User: The target is an ANK_REP_REGION domain-containing protein from Caenorhabditis: MPAAAEEKATAMLLQCIENGRVDILCSILSQMKNKADFHEQVDVICCSEGTLLHIAVTLDSTDTVSALLANGVNACVQNNEGKTAFQCCKSDAVRNAFVQEVLRAITMSK

The starting nanobody, numbered sequentially, is: QVKLEESGGGLVQAGGSLRLSCAASGRNVSELHYGWFRQTPGKERELVAAILAESGYTHYADSVKGRFTISRDNAKSTVYLQMNSLKPEDTAVYYCAAVDLRYGLRYWGPGTQVTVSS

Predicted structure:
């Protein structure tokens, strides 16, 4: 399997997260999420913290967490310590971002 | 693929208690986030309580905080709503709902009536 293309997509997403470029992050995710390999690219353990969602939580970024969740990243993936991204939350603001996305998803009219 | 079915509704006097159950069946039901919603005729469904899959973290509407408790038992694939200190204003059809955030899939039960008499 050619890992280089997958590593490039993950690296681009990680750079957006680290630089706080939620606008670019969402644009890239929108292009990727209709592809069959979306989850293989976005739900991988990609650093010591874990997945992209773990990194967003570690940075305490509510906007980034909300964007990742709204675009379908898997919140149930455990990092190498056996923890989900939610279990790594530092602030109630980030925990609330998870709650608000769950509520939004349940109550969407379509 | 996922089926939700509520039970435990009924008639109860104000100040009383009821426990609602939401039995979930299907694939990956332990990975879903769950919520209880309620609806009176002519109004939109409103959130009552939610519980997250991975942590059991709970969230409550202001109107029910301190009176209602949401919980889940993954071994039984069941989510509960313990309703204490019931008021006539709590009269509604109560719906269990679930979402798989990875795919945006939503599931609703058919609802169970709770009627609180004054």
């Amino acid at each position: 399997m050619p890992a280089a293309a997958e590593e490039k997509a993950t690296a681009m997403l990680l750079q957006c997260i680290e630089n706080g470029r939620v606008d670019i992050l969402c644009s890239i995710l929108s292009q990727m999420k209709n592809k069959a390999d979306f989850h293989e690219q976005v739900d991988v353990i990609c650093c010591s913290e874990g997945t992209l969602l773990h990194i967003a939580v570690t940075l305490d970024s509510t906007d980034t967490v909300s964007a990742l969740l709204a675009n379908g990243v898997n919140a149930c993936v455990q990092n190498n310590e056996g923890k989900t991204a939610f279990q790594c939350c530092k602030s109630d603001a980030v925990r609330n971002a998870f709650v608000q996305e769950v509520l939004r998803a349940i109550t969407m009219s379509k | 693929q996922v089926k939700l079915e509520e039970s435990g509704g009924g008639l109860v006097q104000a100040g009383g208690s009821l426990r609602l159950s939401c039995a979930a069946s299907g694939r990956n039901v332990s990975e879903l986030h769950y919520g209880w919603f309620r609806q009176t005729p002519g109004k939109e469904r409103e959130l009552v309580a939610a519980i997250l899959a991975e942590s059991g973290y709970t969230h409550y509407a202001d109107s029910v905080k301190g009176r209602f408790t949401i919980s889940r038992d993954n071994a039984k694939s069941t989510v509960y709503l313990q309703m204490n200190s019931l008021k006539p204003e709590d009269t509604a059809v109560y719906y269990c709902a679930a979402v798989d955030l990875r795919y945006g899939l939503r599931y609703w039960g058919p609802g169970t009536q709770v009627t609180v008499s004054s």

Advisor: All structures and binding changes here are computed, not measured in a lab.

User: Does p.Ser55Asn + p.Tyr57Phe improve, impair or maintain binding?

Advisor: It likely impairs predicted binding. In the template, both CDR2 residues lie against target Phe86, and binder Tyr57 also reaches target Arg95 and Val99. The mutant cannot be placed reliably, so neither the added amide nor the lost hydroxyl can be singled out.

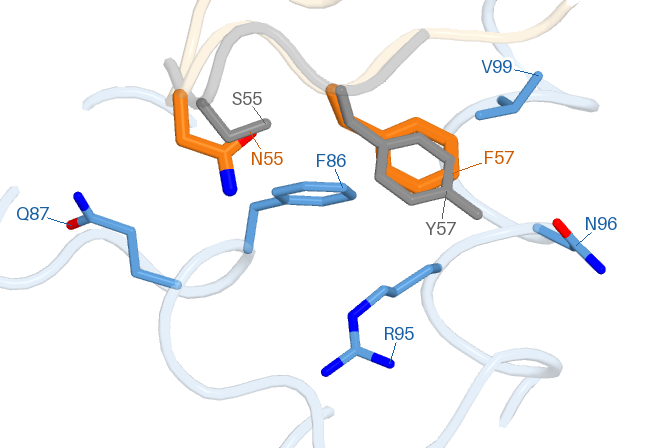
The p.Ser55Asn + p.Tyr57Phe swaps near target Phe86, Arg95 and Val99, with old side chains gray, new ones orange and target residues blue. Throughout, dashed lines are the polar contacts of just the one model drawn; the text follows the consensus of the predictions, so the two can differ.

User: Is the binder improved by p.Val99Asn + p.Arg102Leu?

Advisor: It appears not; modelled binding worsens. In CDR3, binder Val99 rests on target Ala105 and Ile106, and binder Arg102 on target Asn74. The mutant's placement is uncertain, but both swaps plausibly mismatch their surroundings: polar against hydrophobic, and the reverse.

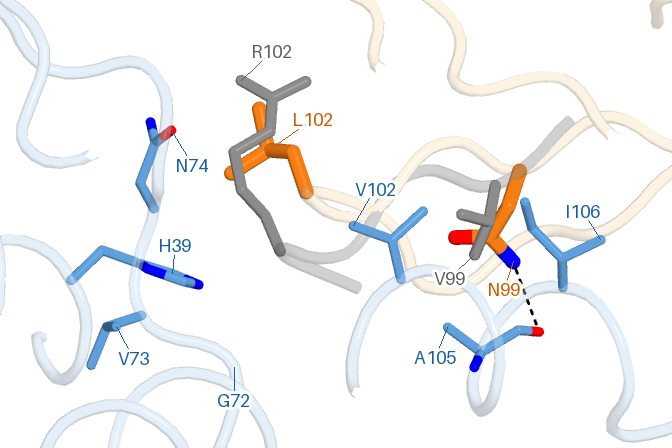
The p.Val99Asn + p.Arg102Leu swaps near target Asn74, Ala105 and Ile106.

User: Would p.Asn28Asp + p.Glu54Gly strengthen the grip?

Advisor: No, predicted binding stays roughly level. Binder position 28, in CDR1, has no consistent contact either way. Glycine gives up binder Glu54's contacts with target Thr84 and Phe86, suggesting they contribute little.

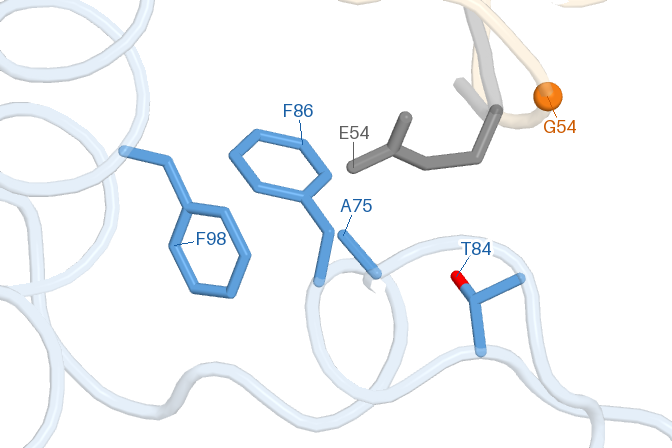
The p.Glu54Gly swap near target Thr84 and Phe86.

User: Up, down or flat after p.Tyr57Ser + p.Arg106Met?

Advisor: Sharply down, by prediction. Serine removes the ring covering target Phe86 and Val99. In CDR3, methionine's side chain cannot replace binder Arg106's hydrogen bonds to the backbone of target Ile106 and Met108. Either loss could matter, though no dependable pose emerges.

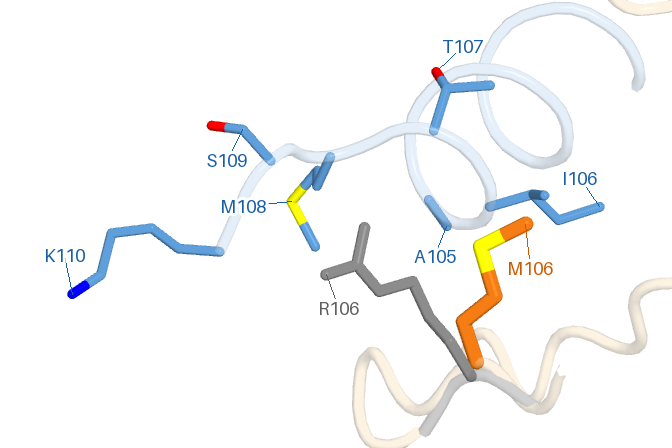
The p.Arg106Met swap, overlaid on the template's pose, near target Ile106 and Met108.

User: What does p.Leu52Asn + p.Tyr103Arg do?

Advisor: It likely impairs modelled binding. Binder Leu52, in CDR2, sits among target Phe86, Val99 and Val102, a greasy patch probably ill suited to an amide. Binder Tyr103, in CDR3, leans on target His39. The mutant's own contacts are uncertain.

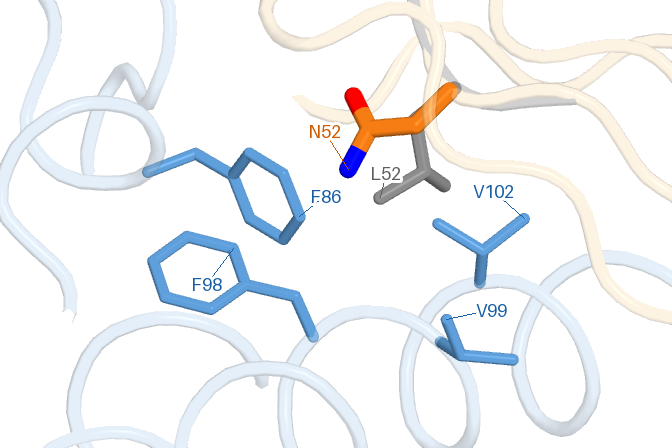
The p.Leu52Asn swap, overlaid on the template's pose, near target Phe86, Val99 and Val102.

User: Is p.Arg102Ile + p.Arg106His an improvement?

Advisor: Apparently not; predicted binding worsens. The nanobody docks differently, with its Ile102 meeting target Gln87 instead of Asn74. Binder His106 still touches target Ile106 but lacks arginine's backbone hydrogen bonds, perhaps releasing an anchor.

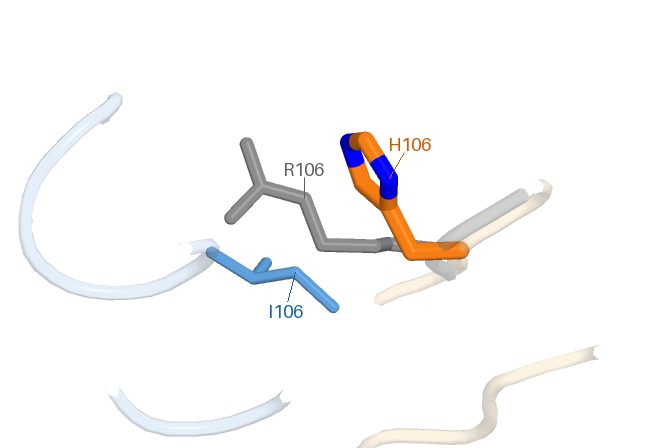
The p.Arg106His swap beside target Ile106, with the old binder overlaid on the new pose.

User: Would p.Glu54Gly + p.Leu101Met tighten the hold?

Advisor: Yes, predicted binding strengthens greatly, and this becomes the template. In CDR3, binder Met101 keeps leucine's contacts with target Glu101 and Val102 and adds Leu69 and Ala105. Binder Gly54 only grazes target Cys76 and Thr84, and binder Tyr57 leaves target Arg95. Methionine's longer, flexible reach is a plausible cause, although it is not tested alone.

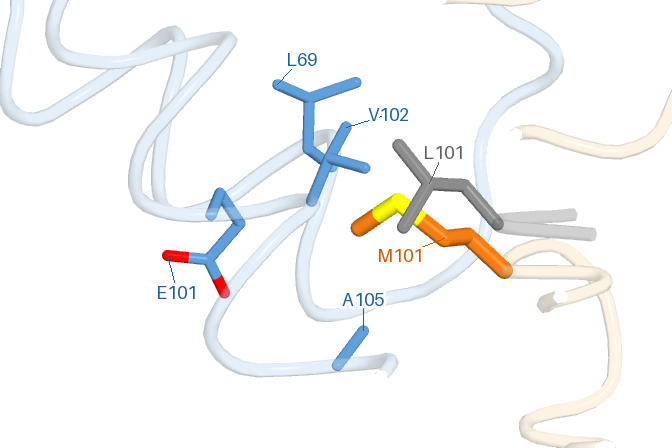
The p.Leu101Met swap among target Leu69, Glu101, Val102 and Ala105.

User: Which way does binding go with p.Tyr57Trp + p.Arg102Asn?

Advisor: Far down, in the prediction. Binder Trp57 still covers target Phe86 and Val99. Binder Asn102 keeps the template arginine's neighbors, target His39 and Asn74, and even adds hydrogen bonds to them. Binder His59 shifts from target Val99 to Leu103, but the contacts do not explain so large a drop.

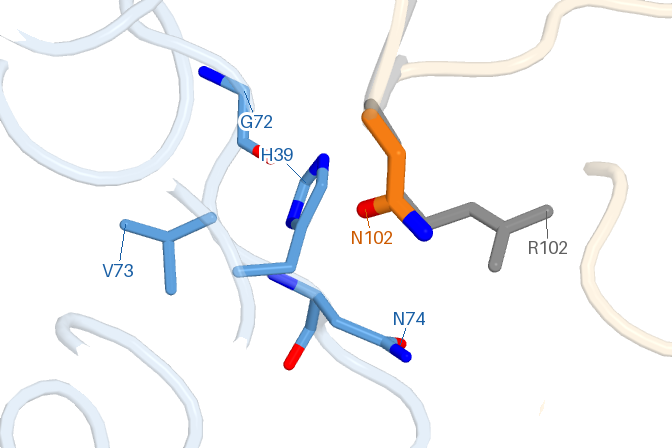
The p.Arg102Asn swap near target His39 and Asn74.

User: Does p.Gly54Trp + p.Val99Ile help, hurt or change nothing?

Advisor: It likely hurts predicted binding badly. Binder Ile99 keeps valine's partners, target Ala105 and Ile106. Binder Trp54 reaches target Phe86, Phe98 and Val102, while binder Leu52 loses target Phe86. The bulky ring may compete for a patch that leucine already fills.

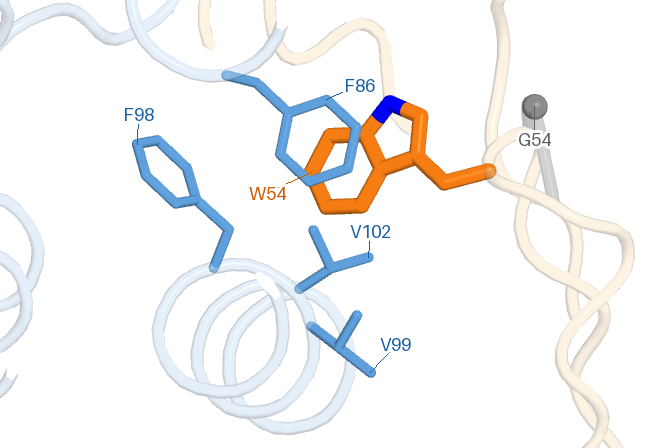
The p.Gly54Trp swap near target Phe86, Phe98 and Val102, with the old binder overlaid on the new pose.

User: Is the binder improved by p.Tyr34Phe + p.Arg106Trp?

Advisor: It appears so; modelled binding improves, and both swaps enter the template. Binder position 34, in CDR1, only brushes target Ile106 with either ring. Binder Trp106 stays against target Met108 and Ser109 and hydrogen-bonds to the backbone of Ala105 instead of Met108. Binder His33 gains target Ile106. Which swap helps is unresolved.

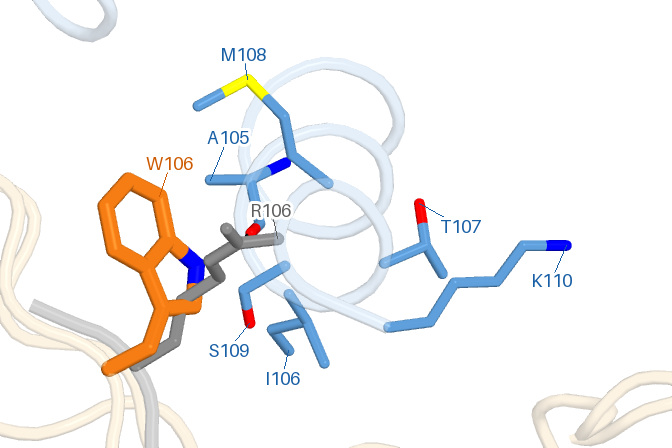
The p.Arg106Trp swap near target Ala105, Met108 and Ser109.

User: Would p.Met101Leu + p.Trp106Arg strengthen the grip?

Advisor: No, the predicted grip weakens. Binder Leu101 retains only target Val102, losing Leu69, Glu101 and Ala105. Binder Arg106 hydrogen-bonds to the backbone of target Met108, Ser109 and Lys110, so the shorter reach at 101 seems the likelier cost.

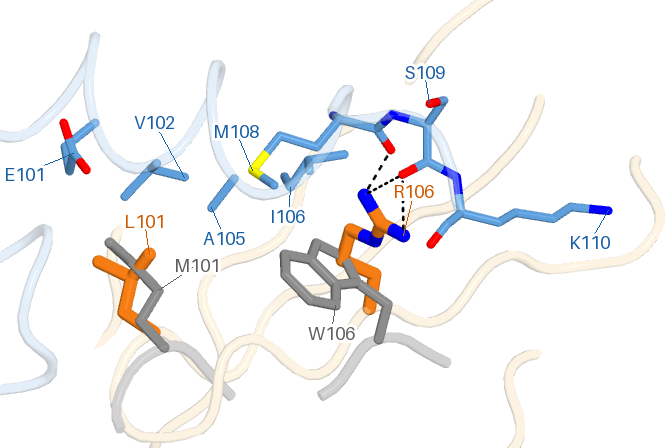
The p.Met101Leu + p.Trp106Arg swaps near target Val102, Ala105 and Met108.

User: Up, down or flat after p.Phe34Tyr + p.Gly54Asn?

Advisor: Steeply down, as computed. Binder Tyr34 still just skims target Ile106. Binder Asn54 settles against target Thr84, while binder Leu52 loses target Phe86 and Phe98. Replacing glycine may reshape CDR2, though the restored hydroxyl at 34 could also contribute.

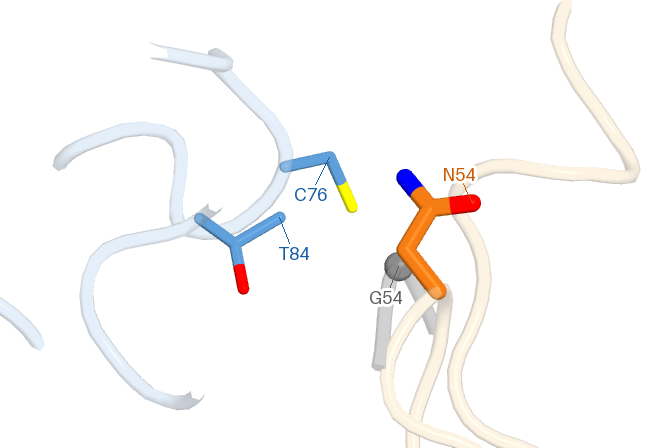
The p.Gly54Asn swap near target Cys76 and Thr84.

User: How does p.Thr58Ala + p.Trp106Arg affect binding?

Advisor: It likely improves predicted binding, giving a new template. Binder Arg106 hydrogen-bonds to the backbone of target Ala105 and Met108 and regains Ile106. Binder position 58, in CDR2, has no lasting contact either way, but nearby Ser55 gains target Gln87 and His59 returns to target Val99. Alanine may act indirectly. Arginine's return also accompanied a loss earlier, so its partner swap evidently matters.

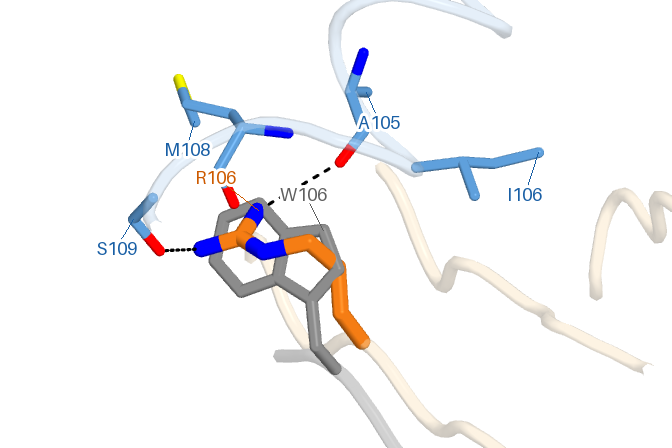
The p.Trp106Arg swap near target Ala105, Ile106 and Met108.

User: Does p.Glu31Asp + p.Tyr103Trp make a better binder?

Advisor: It appears not; the prediction hardly changes. In CDR1, the shorter Asp31 loosens the contact with target Cys76. Binder Trp103 meets target His39 as tyrosine does, suggesting either ring serves.

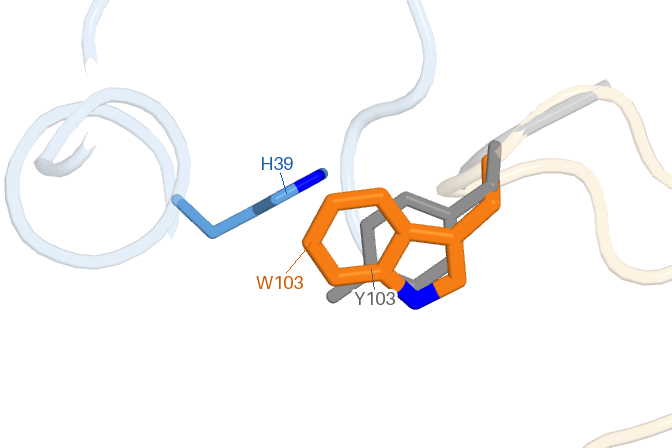
The p.Tyr103Trp swap beside target His39.

User: Would p.His33Phe + p.Tyr103Asn firm up the hold?

Advisor: No, the modelled hold is much weaker. Binder Phe33 keeps target Val102 and adds Ala75, but binder Asn103 loses target His39, and binder Met101 loses target Leu69. Removing the ring at 103 may unsettle CDR3, or the swap at 33 may disturb it.

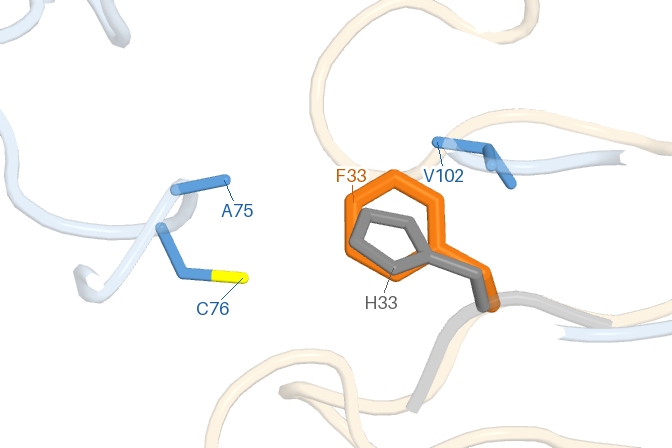
The p.His33Phe swap near target Ala75 and Val102.

User: Which direction for p.Glu31Ser + p.Met101Arg?

Advisor: Far down, by prediction. Binder Ser31 loses target Cys76. Binder Arg101 only skims target Leu69, Glu101, Val102 and their neighbors, and loses Ala105. A charged tip probably suits this mostly hydrophobic site poorly, despite the nearby glutamate.

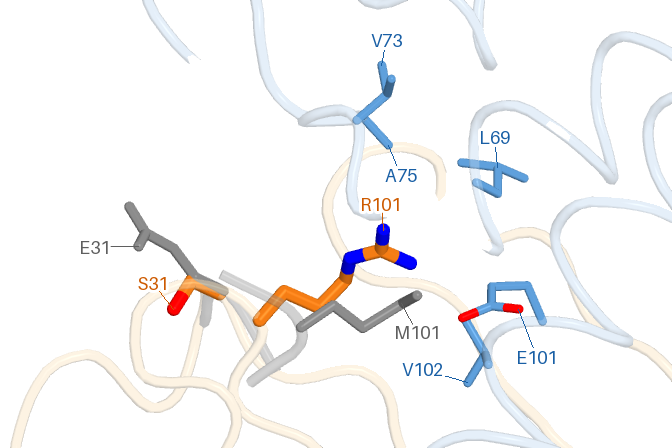
The p.Glu31Ser + p.Met101Arg swaps near target Leu69, Glu101 and Val102, with the old binder overlaid on the new pose.

User: Does p.Ser55Ala + p.Arg102Ser improve, impair or maintain binding?

Advisor: It likely impairs predicted binding severely. Binder Ala55 keeps target Gln87 but loses Phe86. Binder Ser102 hydrogen-bonds to target His39 through its own backbone, yet lacks arginine's broader contact with His39 and Asn74. Both smaller side chains may leave gaps.

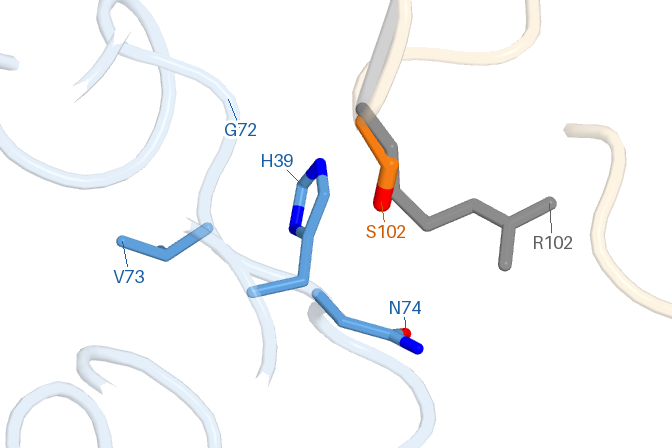
The p.Arg102Ser swap near target His39 and Asn74.

User: Is the binder improved by p.Leu52Arg + p.Ala53Arg?

Advisor: It appears not; modelled binding worsens greatly. In the template, Leu52 nestles against target Phe86, Phe98 and Val102, while Ala53 grazes target Cys76. Two large, charged residues probably fit poorly there, although the mutant has no trustworthy placement.

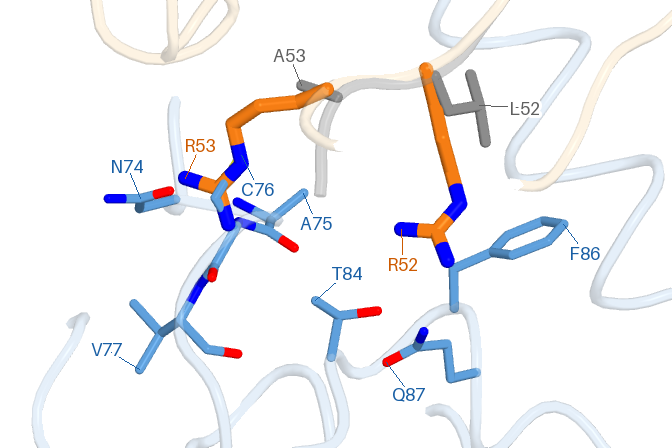
The p.Leu52Arg + p.Ala53Arg swaps, overlaid on the template's pose, near target Cys76 and Phe86.

User: Would p.Ser55Arg + p.Arg102His strengthen the grip?

Advisor: No, the predicted grip weakens greatly. The nanobody adopts another pose in which neither new residue holds a contact, giving up target Phe86 and Gln87 on one side and His39 and Asn74 on the other. Either swap could drive the shift.

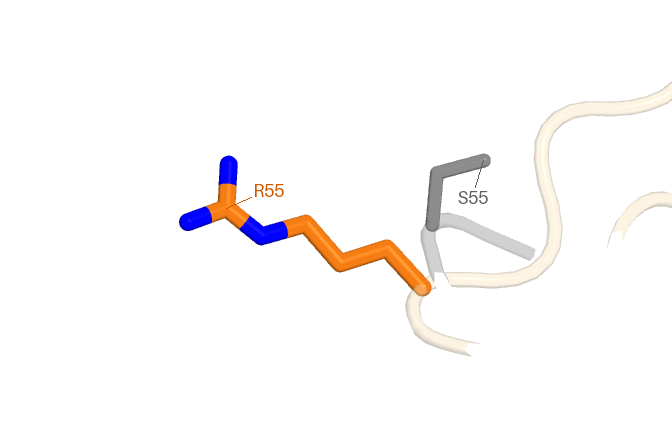
The p.Ser55Arg swap, with the old binder overlaid on the new pose and no target residue close enough to draw.

User: Which design comes out best?

Advisor: The one carrying p.Tyr34Phe + p.Glu54Gly + p.Thr58Ala + p.Leu101Met. It has a confidently modelled interface and is predicted to bind far better than the start: QVKLEESGGGLVQAGGSLRLSCAASGRNVSELHFGWFRQTPGKERELVAAILAGSGYAHYADSVKGRFTISRDNAKSTVYLQMNSLKPEDTAVYYCAAVDMRYGLRYWGPGTQVTVSS

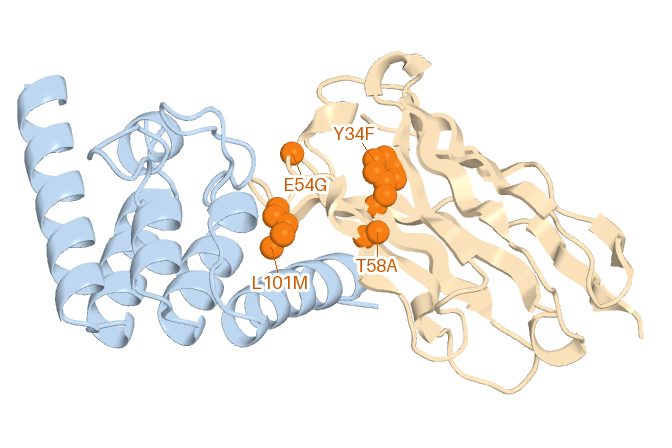
The final complex, with the target pale blue, the binder pale orange and changed side chains as orange spheres.

User: What does this target want from a binder?

Advisor: The predictions favor hydrophobic cover for its helical surface: binder Leu52 and Tyr57 around target Phe86, Phe98, Val99 and Val102; binder Met101 reaching target Leu69 and Ala105; and binder Val99, with framework Phe37 and Trp108, around target Ile106.

At the edges, they favor binder Arg102 by target His39 and Asn74, an aromatic ring at binder 103, and arginine or tryptophan at binder 106, hydrogen-bonding to the target backbone. CDR2 does best with small Gly54 and Ser55. Binder Phe34 and Ala58 are retained, with no clear direct role.

Since swaps come in pairs, individual blame is tentative. Still, the predictions discourage polar or charged residues at binder 52, 99 and 101, bulk at 53 to 55, and replacing Tyr57 or Arg102. Extra contacts alone are no guide, especially when they displace existing ones.